# Side-chain replacements in a minibinder against 3-hydroxyacyl-[acyl-carrier-protein] dehydratase

Target sequence, from Thermotogae: MNKEEIKKILPHRDPILLVDRVIEKGNDYIIAEKEITSDNPIFKGHFPNYPIYPGVYIIEGMAQAAGLMLLKGEEIPLFLGIDYARFKAEVKPNCVLRYEIKLKEKKQNIVFVDAKAYVDKKLVAKAQLMLGVKG

Starting binder sequence: GLSAEERIAKLAEEISAMNLETEESERRFEELARQMNEAMDEAGVRGVHVTAANGDQVIFARN

The predicted pose of the binder on its target:
Amino acid sequence: MNKEEIKKILPHRDPILLVDRVIEKGNDYIIAEKEITSDNPIFKGHFPNYPIYPGVYIIEGMAQAAGLMLLKGEEIPLFLGIDYARFKAEVKPNCVLRYEIKLKEKKQNIVFVDAKAYVDKKLVAKAQLMLGVKG
Amino acid sequence: GLSAEERIAKLAEEISAMNLETEESERRFEELARQMNEAMDEAGVRGVHVTAANGDQVIFARN
């Protein structure tokens, strides 16, 4: 699934569309990627002499990948909460951020997911997110 | 017992002492995280930030 196909499912658009492609998708999991390049505008502000991809952007990318797992298009995804987020390493420019999302539990319109982010096969962030769909 | 706020503080202290690098620590953390979310909801606390002993930055956020 390329970025144009992603846009048919998610309502997000640049600069807040934080998933570049889907590698693999099942009914209860998704693997997606975001390229983190040194020309990303966020590094001008975060931080001018010490570029680090912000943790909140990692969490948002996880939520968007989860949305791609759960949504069929024309739906409005809701980011309802974070049970926890853990950041194990800084994400620096010039890497590929790999999201691996698993469905944990579904209760009516509320979905809980286990989310992991990797750089070069090393775990850099882990979270449990609460998501919903308008309806 | 402890008030919800006292339980939050105790849970944060326990997490701050953890080395989150083993399967055993991961299982213990999941249990502590569940207890933290419960205590936060009870106390009306919306955010907690803890640095674990191994350097993991741990954030709990409630709506």

The site was a target strand spanning L80 to F87, with K88 in the following loop. The binder's second strand paired with it, while the second helix lay against D83, Y84 and R86. Residues numbered up to 63 are the binder's, and higher numbers are the target's. All structures and binding outcomes were computational estimates, and none was measured. Each candidate was built from, and compared with, the best design so far, termed the template.

## 1. Positions 30 and 59

The first candidate replaced E with L at position 30 and I with L at position 59. E30 had lain against Y84, hydrogen-bonded to Y84 and Q128, and formed a salt bridge with K126. I59 had touched F87 and made a backbone hydrogen bond with A85.

The pair was predicted to be advantageous and entered the template. L30 retained only the Y84 contact, and L59 the A85 bond. A nonpolar neighbour may suit the Y84 ring, although neither replacement was isolated.

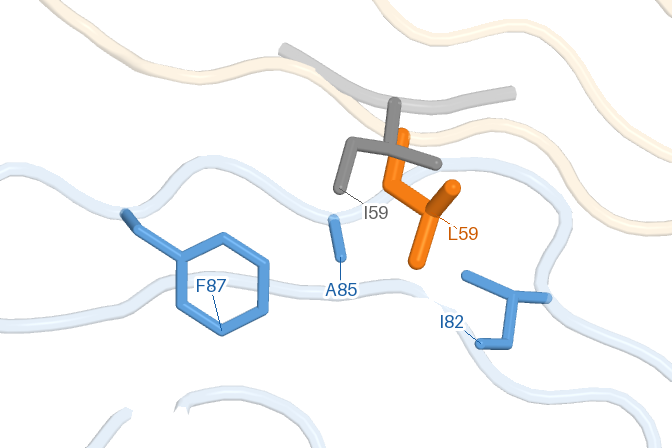
I to L at position 59 beside I82, A85 and F87, with the old side chain gray, the new one orange and target residues blue. Each close-up shows one of several predicted models, with close polar atoms joined by dashes; some don't hold up in repeat predictions, and the text doesn't count them.

## 2. Positions 33, 56 and 60

The replacements were A to S at position 33, D to E at position 56 and F to Y at position 60. A33 and F60 had contacted Y84, and D56 had formed salt bridges with R86 and K88.

This candidate ranked far higher and became the template. S33 only grazed Y84, E56 kept both bridges, and Y60 reached D83 as well as Y84. N63 gained hydrogen bonds to the F79 and L80 backbone, while the L20–K88 bond and V58–R86 contact disappeared. The longer acid and added hydroxyls may have seated the strand more favourably.

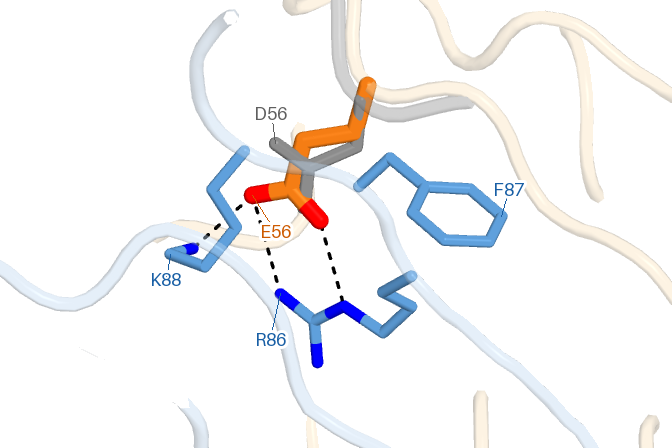
D to E at position 56, with target R86, F87 and K88.

## 3. Positions 29 and 59

Tyrosine replaced F at position 29, which had rested against Y84 and R86, and L at position 59, which now touched I82.

The result was a much poorer predicted binder and was discarded. It could not be placed reliably on the target. Either the hydroxyl at 29 or the ring at 59 may have crowded the interface.

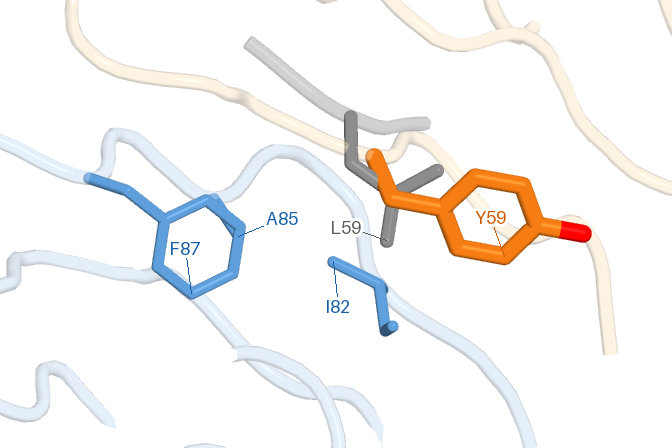
L to Y at position 59, overlaid on the template pose, with target I82, A85 and F87.

## 4. Positions 20, 58 and 59

Isoleucine replaced L at position 20, V at position 58 and L at position 59. L20 had contacted R86, V58 had brushed A85 and R86, and L59 had touched I82.

These replacements were predicted to be tolerated without clear gain, so the template stood. I20 added a backbone hydrogen bond to R86, I58 remained peripheral, and I59 exchanged I82 for F87. Similar aliphatic residues appeared broadly interchangeable here.

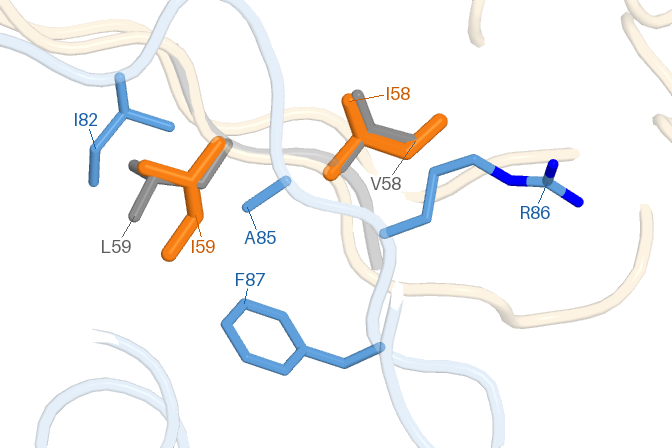
L to I at position 59 and V to I at position 58, with target I82, A85, R86 and F87.

## 5. Positions 30, 59 and 60

This candidate carried L to V at position 30, L to A at position 59 and Y to F at position 60. The original residues had contacted Y84, I82, and both D83 and Y84, respectively.

It ranked lower and was set aside. V30 scarcely reached Y84, A59 kept only its backbone bond, and F60 lost D83. Each smaller side chain covered less of the target, plausibly explaining the decline.

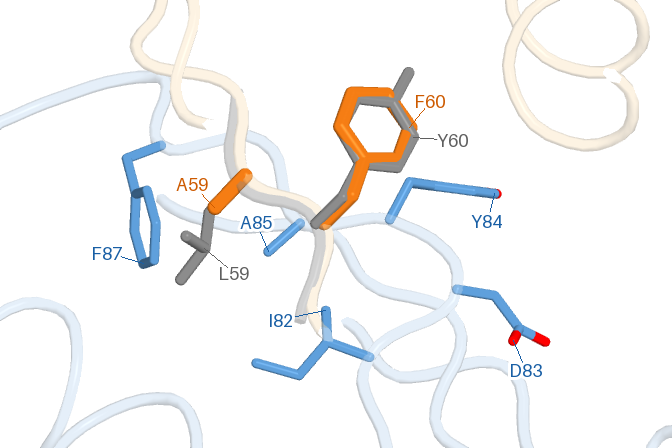
L to A at position 59 and Y to F at position 60, with target I82, D83, Y84, A85 and F87.

## 6. Positions 20, 26 and 62

The changes were L to F at position 20, E to D at position 26 and R to E at position 62. L20 had touched R86, while E26 and R62 had formed salt bridges with R86 and D83, respectively.

The combination was expected to reduce affinity sharply and was not retained. F20 and D26 preserved their contacts, but E62 had no stable partner and N63 lost its backbone pairing with L80. Repulsion between E62 and D83 was a likely cause.

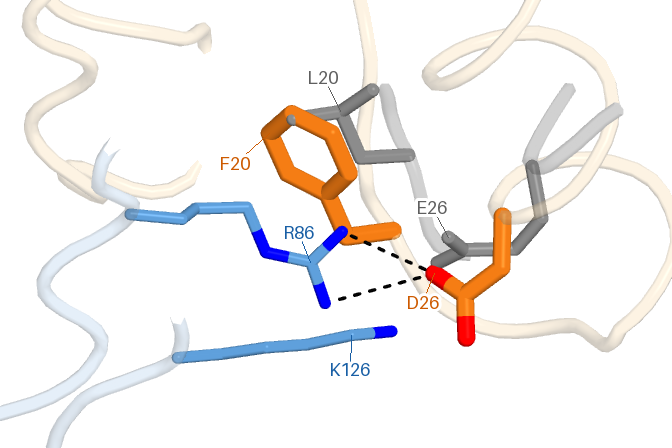
E to D at position 26 and L to F at position 20, with target R86 and K126.

## 7. Positions 26 and 59

E to K at position 26 accompanied L to N at position 59. E26 had paired with R86, and L59 had lain against I82.

Ranking far lower, the candidate was dropped. No dependable binding arrangement emerged. Lysine would be expected to repel R86, and asparagine to suit the nonpolar I82 poorly.

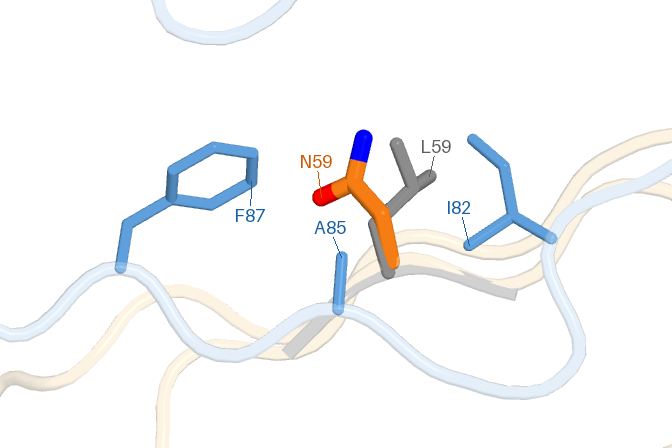
L to N at position 59, with target I82, A85 and F87.

## 8. Positions 26 and 57

The replacements were E to F at position 26, the acid facing R86, and Q to L at position 57, which had touched F87 and paired with its backbone.

They were predicted to be damaging and were not kept. L57 preserved both interactions, and F26 spread across Y84, R86 and K126. This broader contact apparently did not compensate for the salt bridge.

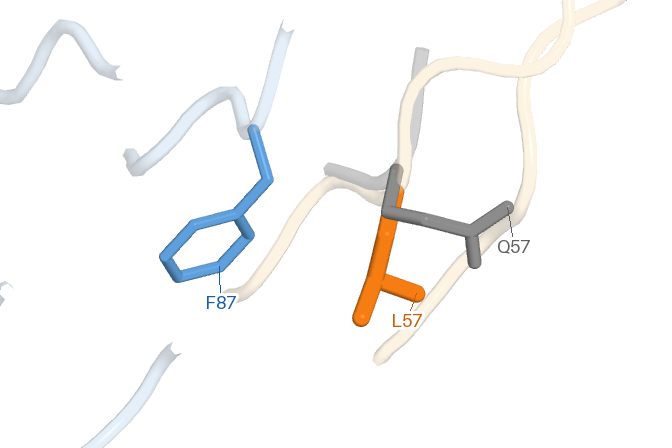
Q to L at position 57, with target F87.

## 9. Positions 26, 61 and 63

This candidate combined E to Y at position 26, A to G at position 61 and N to D at position 63. E26 had bridged to R86, A61 had touched and backbone-paired with I82, and N63 had bonded to the F79 and L80 backbone.

Predicted affinity fell steeply, leaving the template unchanged. Y26 hydrogen-bonded to K126 instead, G61 kept only its backbone bond, and D63 touched L80 without hydrogen bonding. Although L59 gained F87, the strand end had probably loosened.

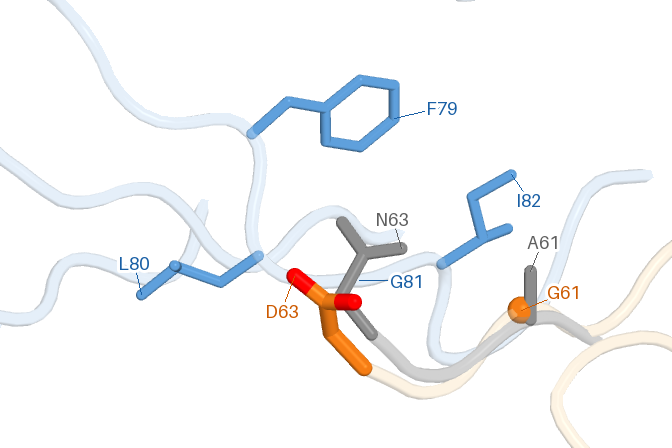
N to D at position 63 and A to G at position 61, with target F79, L80, G81 and I82.

## 10. Positions 20 and 62

L to A at position 20 was paired with R to E at position 62. These residues had engaged R86 and D83, respectively.

This was a far poorer predicted binder and was rejected. Neither new residue held a lasting contact, though E21 found a salt bridge with K88. The result again implicated charge reversal beside D83, but both candidates with E62 had also altered L20.

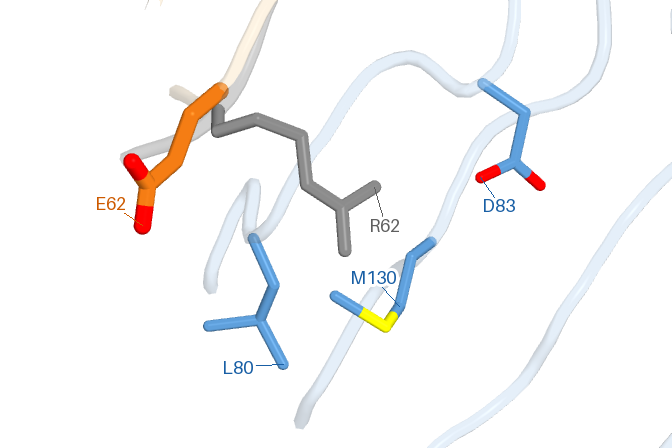
R to E at position 62, with target L80, D83 and M130.

## 11. Positions 56 and 60

The changes were E to D at position 56, which had bridged to R86 and K88, and Y to F at position 60, which had contacted D83 and Y84.

These reversions ranked far lower and were not adopted. D56 kept both bridges, F60 lost D83, and V58 regained R86. Candidate 5, also containing F60, had fallen less, hinting that the acid's length mattered.

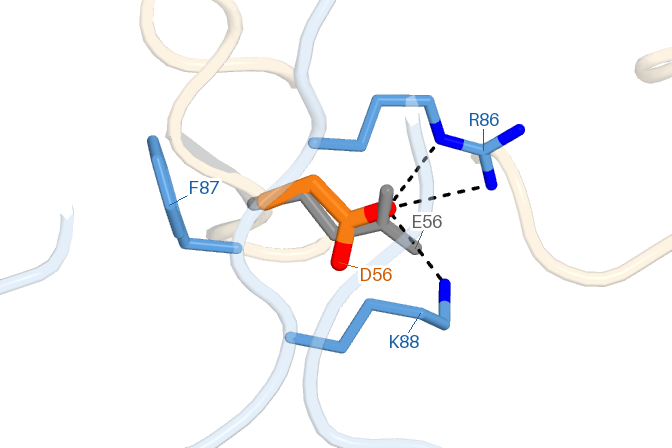
E to D at position 56, with target R86, F87 and K88.

## 12. Positions 30 and 60

L to E at position 30 accompanied Y to F at position 60. Both original residues had touched Y84, and Y60 also D83.

The pair was expected to reduce affinity, so the template remained. E30 recovered hydrogen bonds to Y84 and Q128, while F60 again lost D83. Those polar bonds seemingly could not offset losing the leucine and the hydroxyl together.

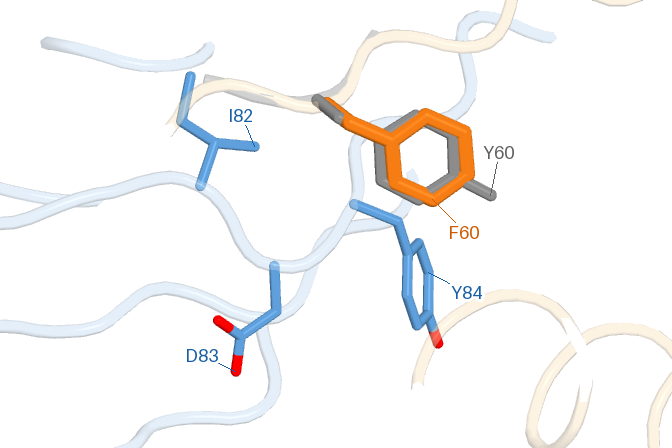
Y to F at position 60, with target I82, D83 and Y84.

## 13. Positions 56, 58 and 59

The replacements were E to D at position 56, V to T at position 58 and L to I at position 59. E56 had bridged to R86 and K88, V58 had grazed A85 and R86, and L59 had touched I82.

The set was predicted to be strongly damaging and was discarded. D56 retained its bridges, I59 shifted to F87, and T58 and the M18 backbone bonded to R86. However, the E26–R86 bridge and N63's bonds to F79 and to the L80 backbone were lost. Rearrangement around R86 may have disturbed the whole strand.

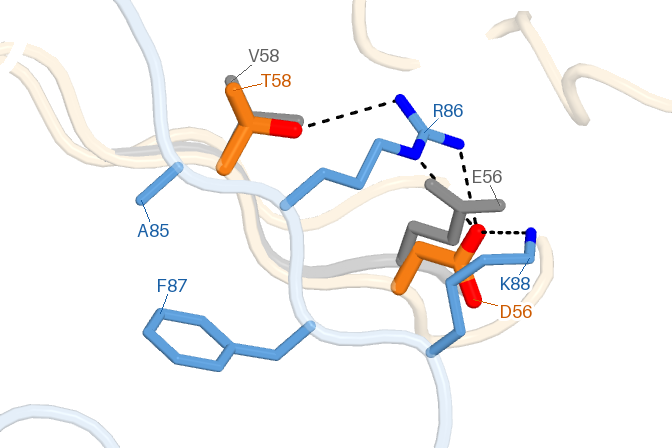
E to D at position 56 and V to T at position 58, with target A85, R86, F87 and K88.

## 14. Positions 29 and 56

Aspartate replaced F at position 29, which had lain against Y84 and R86, and E at position 56, the partner of R86 and K88.

The candidate ranked much lower and was dropped. D56 kept its bridges and V58 touched R86. D29 bridged to R86, but E26 no longer did, so the binder probably just traded one bridge for another while losing aromatic cover of Y84.

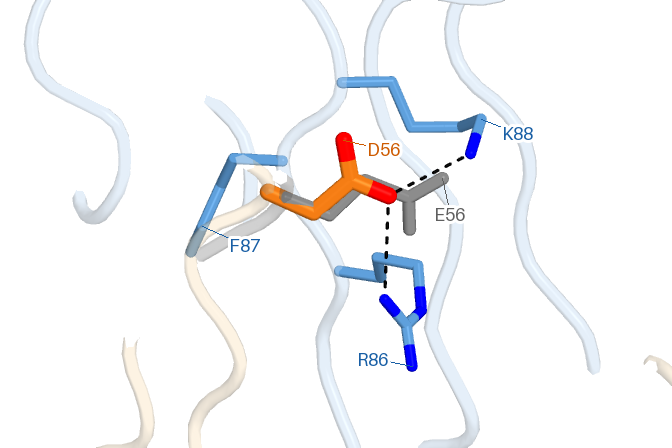
E to D at position 56, with target R86, F87 and K88.

## 15. Positions 33 and 59

The changes were S to A at position 33, which had lightly touched Y84, and L to I at position 59, which had contacted I82.

A much poorer predicted binder resulted, and the template stood. A33 sat more closely against Y84, and I59 moved to F87. The tolerance of I59 in candidate 4 suggested that serine mattered, although the contacts did not explain why.

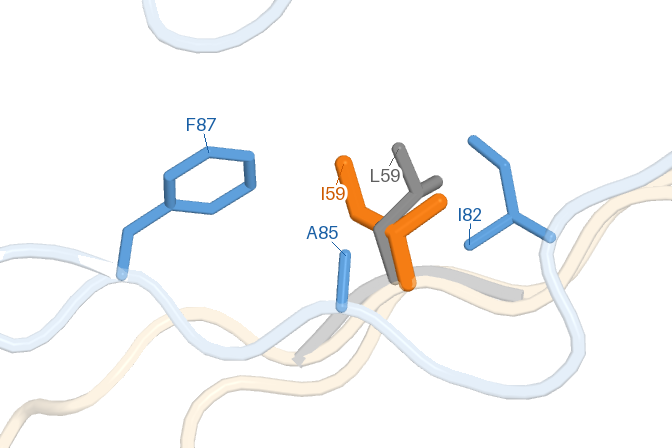
L to I at position 59, with target I82, A85 and F87.

## 16. Positions 26 and 61

Glutamine replaced E at position 26, which had bridged to R86, and A at position 61, which had sat against I82.

Expected to reduce affinity greatly, the pair was not retained. The modelled placement was too uncertain to assign contacts. Lost charge near R86, excess bulk near I82, or both could have been responsible.

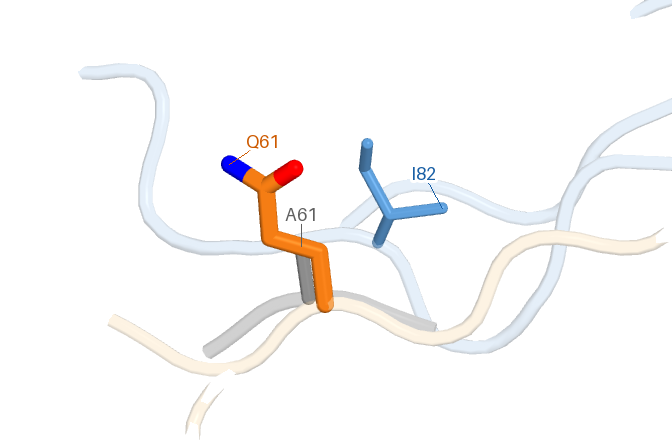
A to Q at position 61, with target I82.

## 17. Positions 26 and 63

E to D at position 26 accompanied N to S at position 63. E26 had paired with R86, and N63 had touched L80 and bonded to the F79 and L80 backbone.

These replacements were expected to enhance affinity and joined the template. D26 kept the bridge, S63 directed its hydrogen bonding to the L80 backbone, and L59 touched F87 as well as I82. A small hydroxyl may cap the strand well, and D26 now seemed an unlikely cause of the decline in candidate 6.

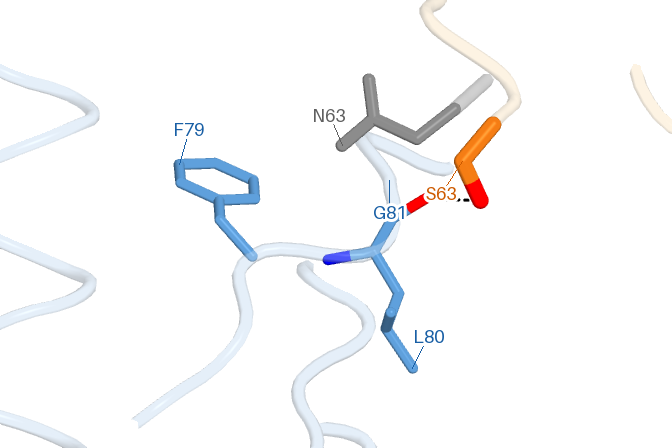
N to S at position 63, with target F79, L80 and G81.

## 18. Positions 13 and 63

The replacements were E to A at position 13, which had no persistent target contact, and S to Q at position 63, which had bonded to L80.

The candidate ranked far lower and was set aside. Its position on the target remained unresolved. Glutamine may have been too long for the bond to L80, although an effect of A13 on the binder's first helix could not be excluded.

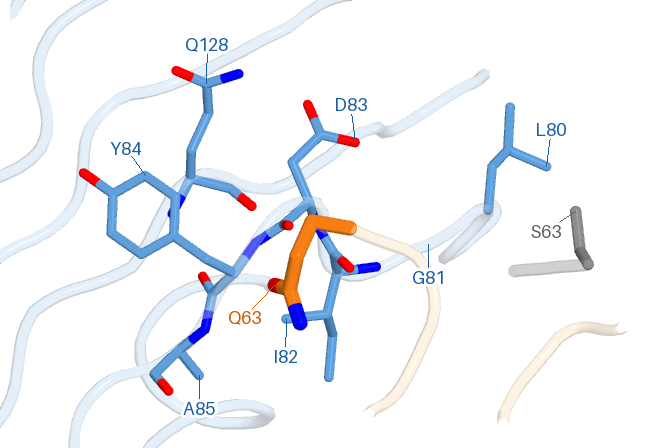
S to Q at position 63, overlaid on the template pose, with target L80 through A85 and Q128.

## 19. Positions 37 and 59

Tyrosine replaced N at position 37 and L at position 59. N37 had touched D83 and hydrogen-bonded to its backbone, and L59 had contacted I82 and F87.

The pair was predicted to be severely damaging and was not kept. Y37 touched D83 without the hydrogen bond, and Y59 kept F87 and the A85 bond but lost I82. As in candidate 3, a ring may have fitted poorly at 59.

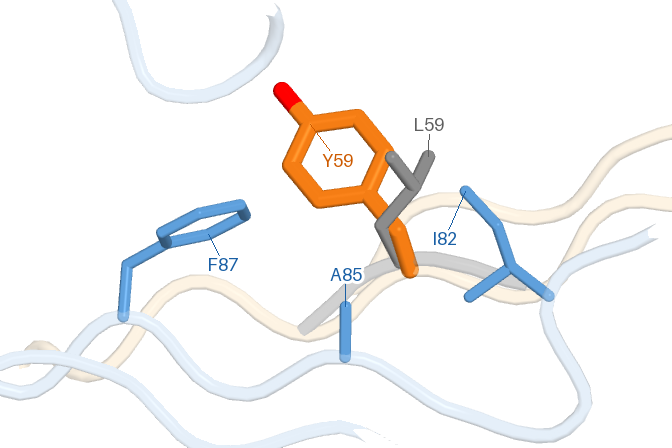
L to Y at position 59, with target I82, A85 and F87.

## What the predictions favoured

Candidate 17 was the best design overall, ranking far above the start with a confidently modelled interface. It carried D26, L30, S33, E56, L59, Y60 and S63 as replacements.

Final binder sequence: GLSAEERIAKLAEEISAMNLETEESDRRFLELSRQMNEAMDEAGVRGVHVTAANGEQVLYARS

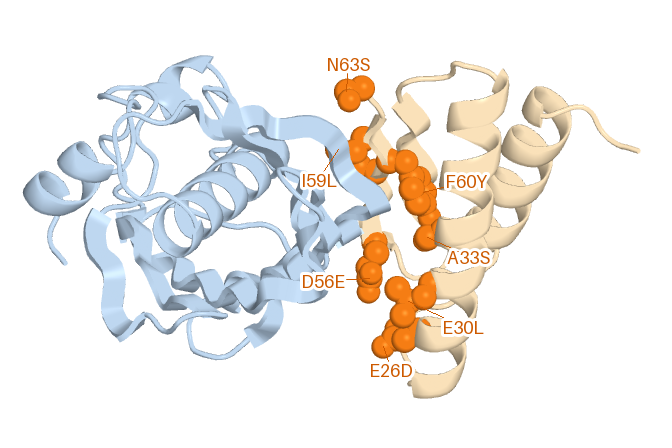
The final complex, with the target pale blue, the binder pale orange and side chains differing from the start as orange spheres.

Because replacements always came in groups, individual preferences remained inferences. The predictions favoured backbone pairing of binder positions 57, 59, 61 and 63 with target F87, A85, I82 and L80. Along that strand, they favoured a medium aliphatic residue at 59, alanine at 61 and serine at 63. Target Y84 was best surrounded by F29, L30, S33 and Y60, with L20 beside R86 and N37 bonded to the D83 backbone. Charges were best matched by an acid at 26 facing R86, glutamate at 56 spanning R86 and K88, and arginine at 62 facing D83.

The predictions disfavoured candidates that removed or reversed these charges, shortened E56, stripped the hydroxyl from 33 or 60, placed tyrosine, asparagine or alanine at 59, or put glutamine at 61 or 63.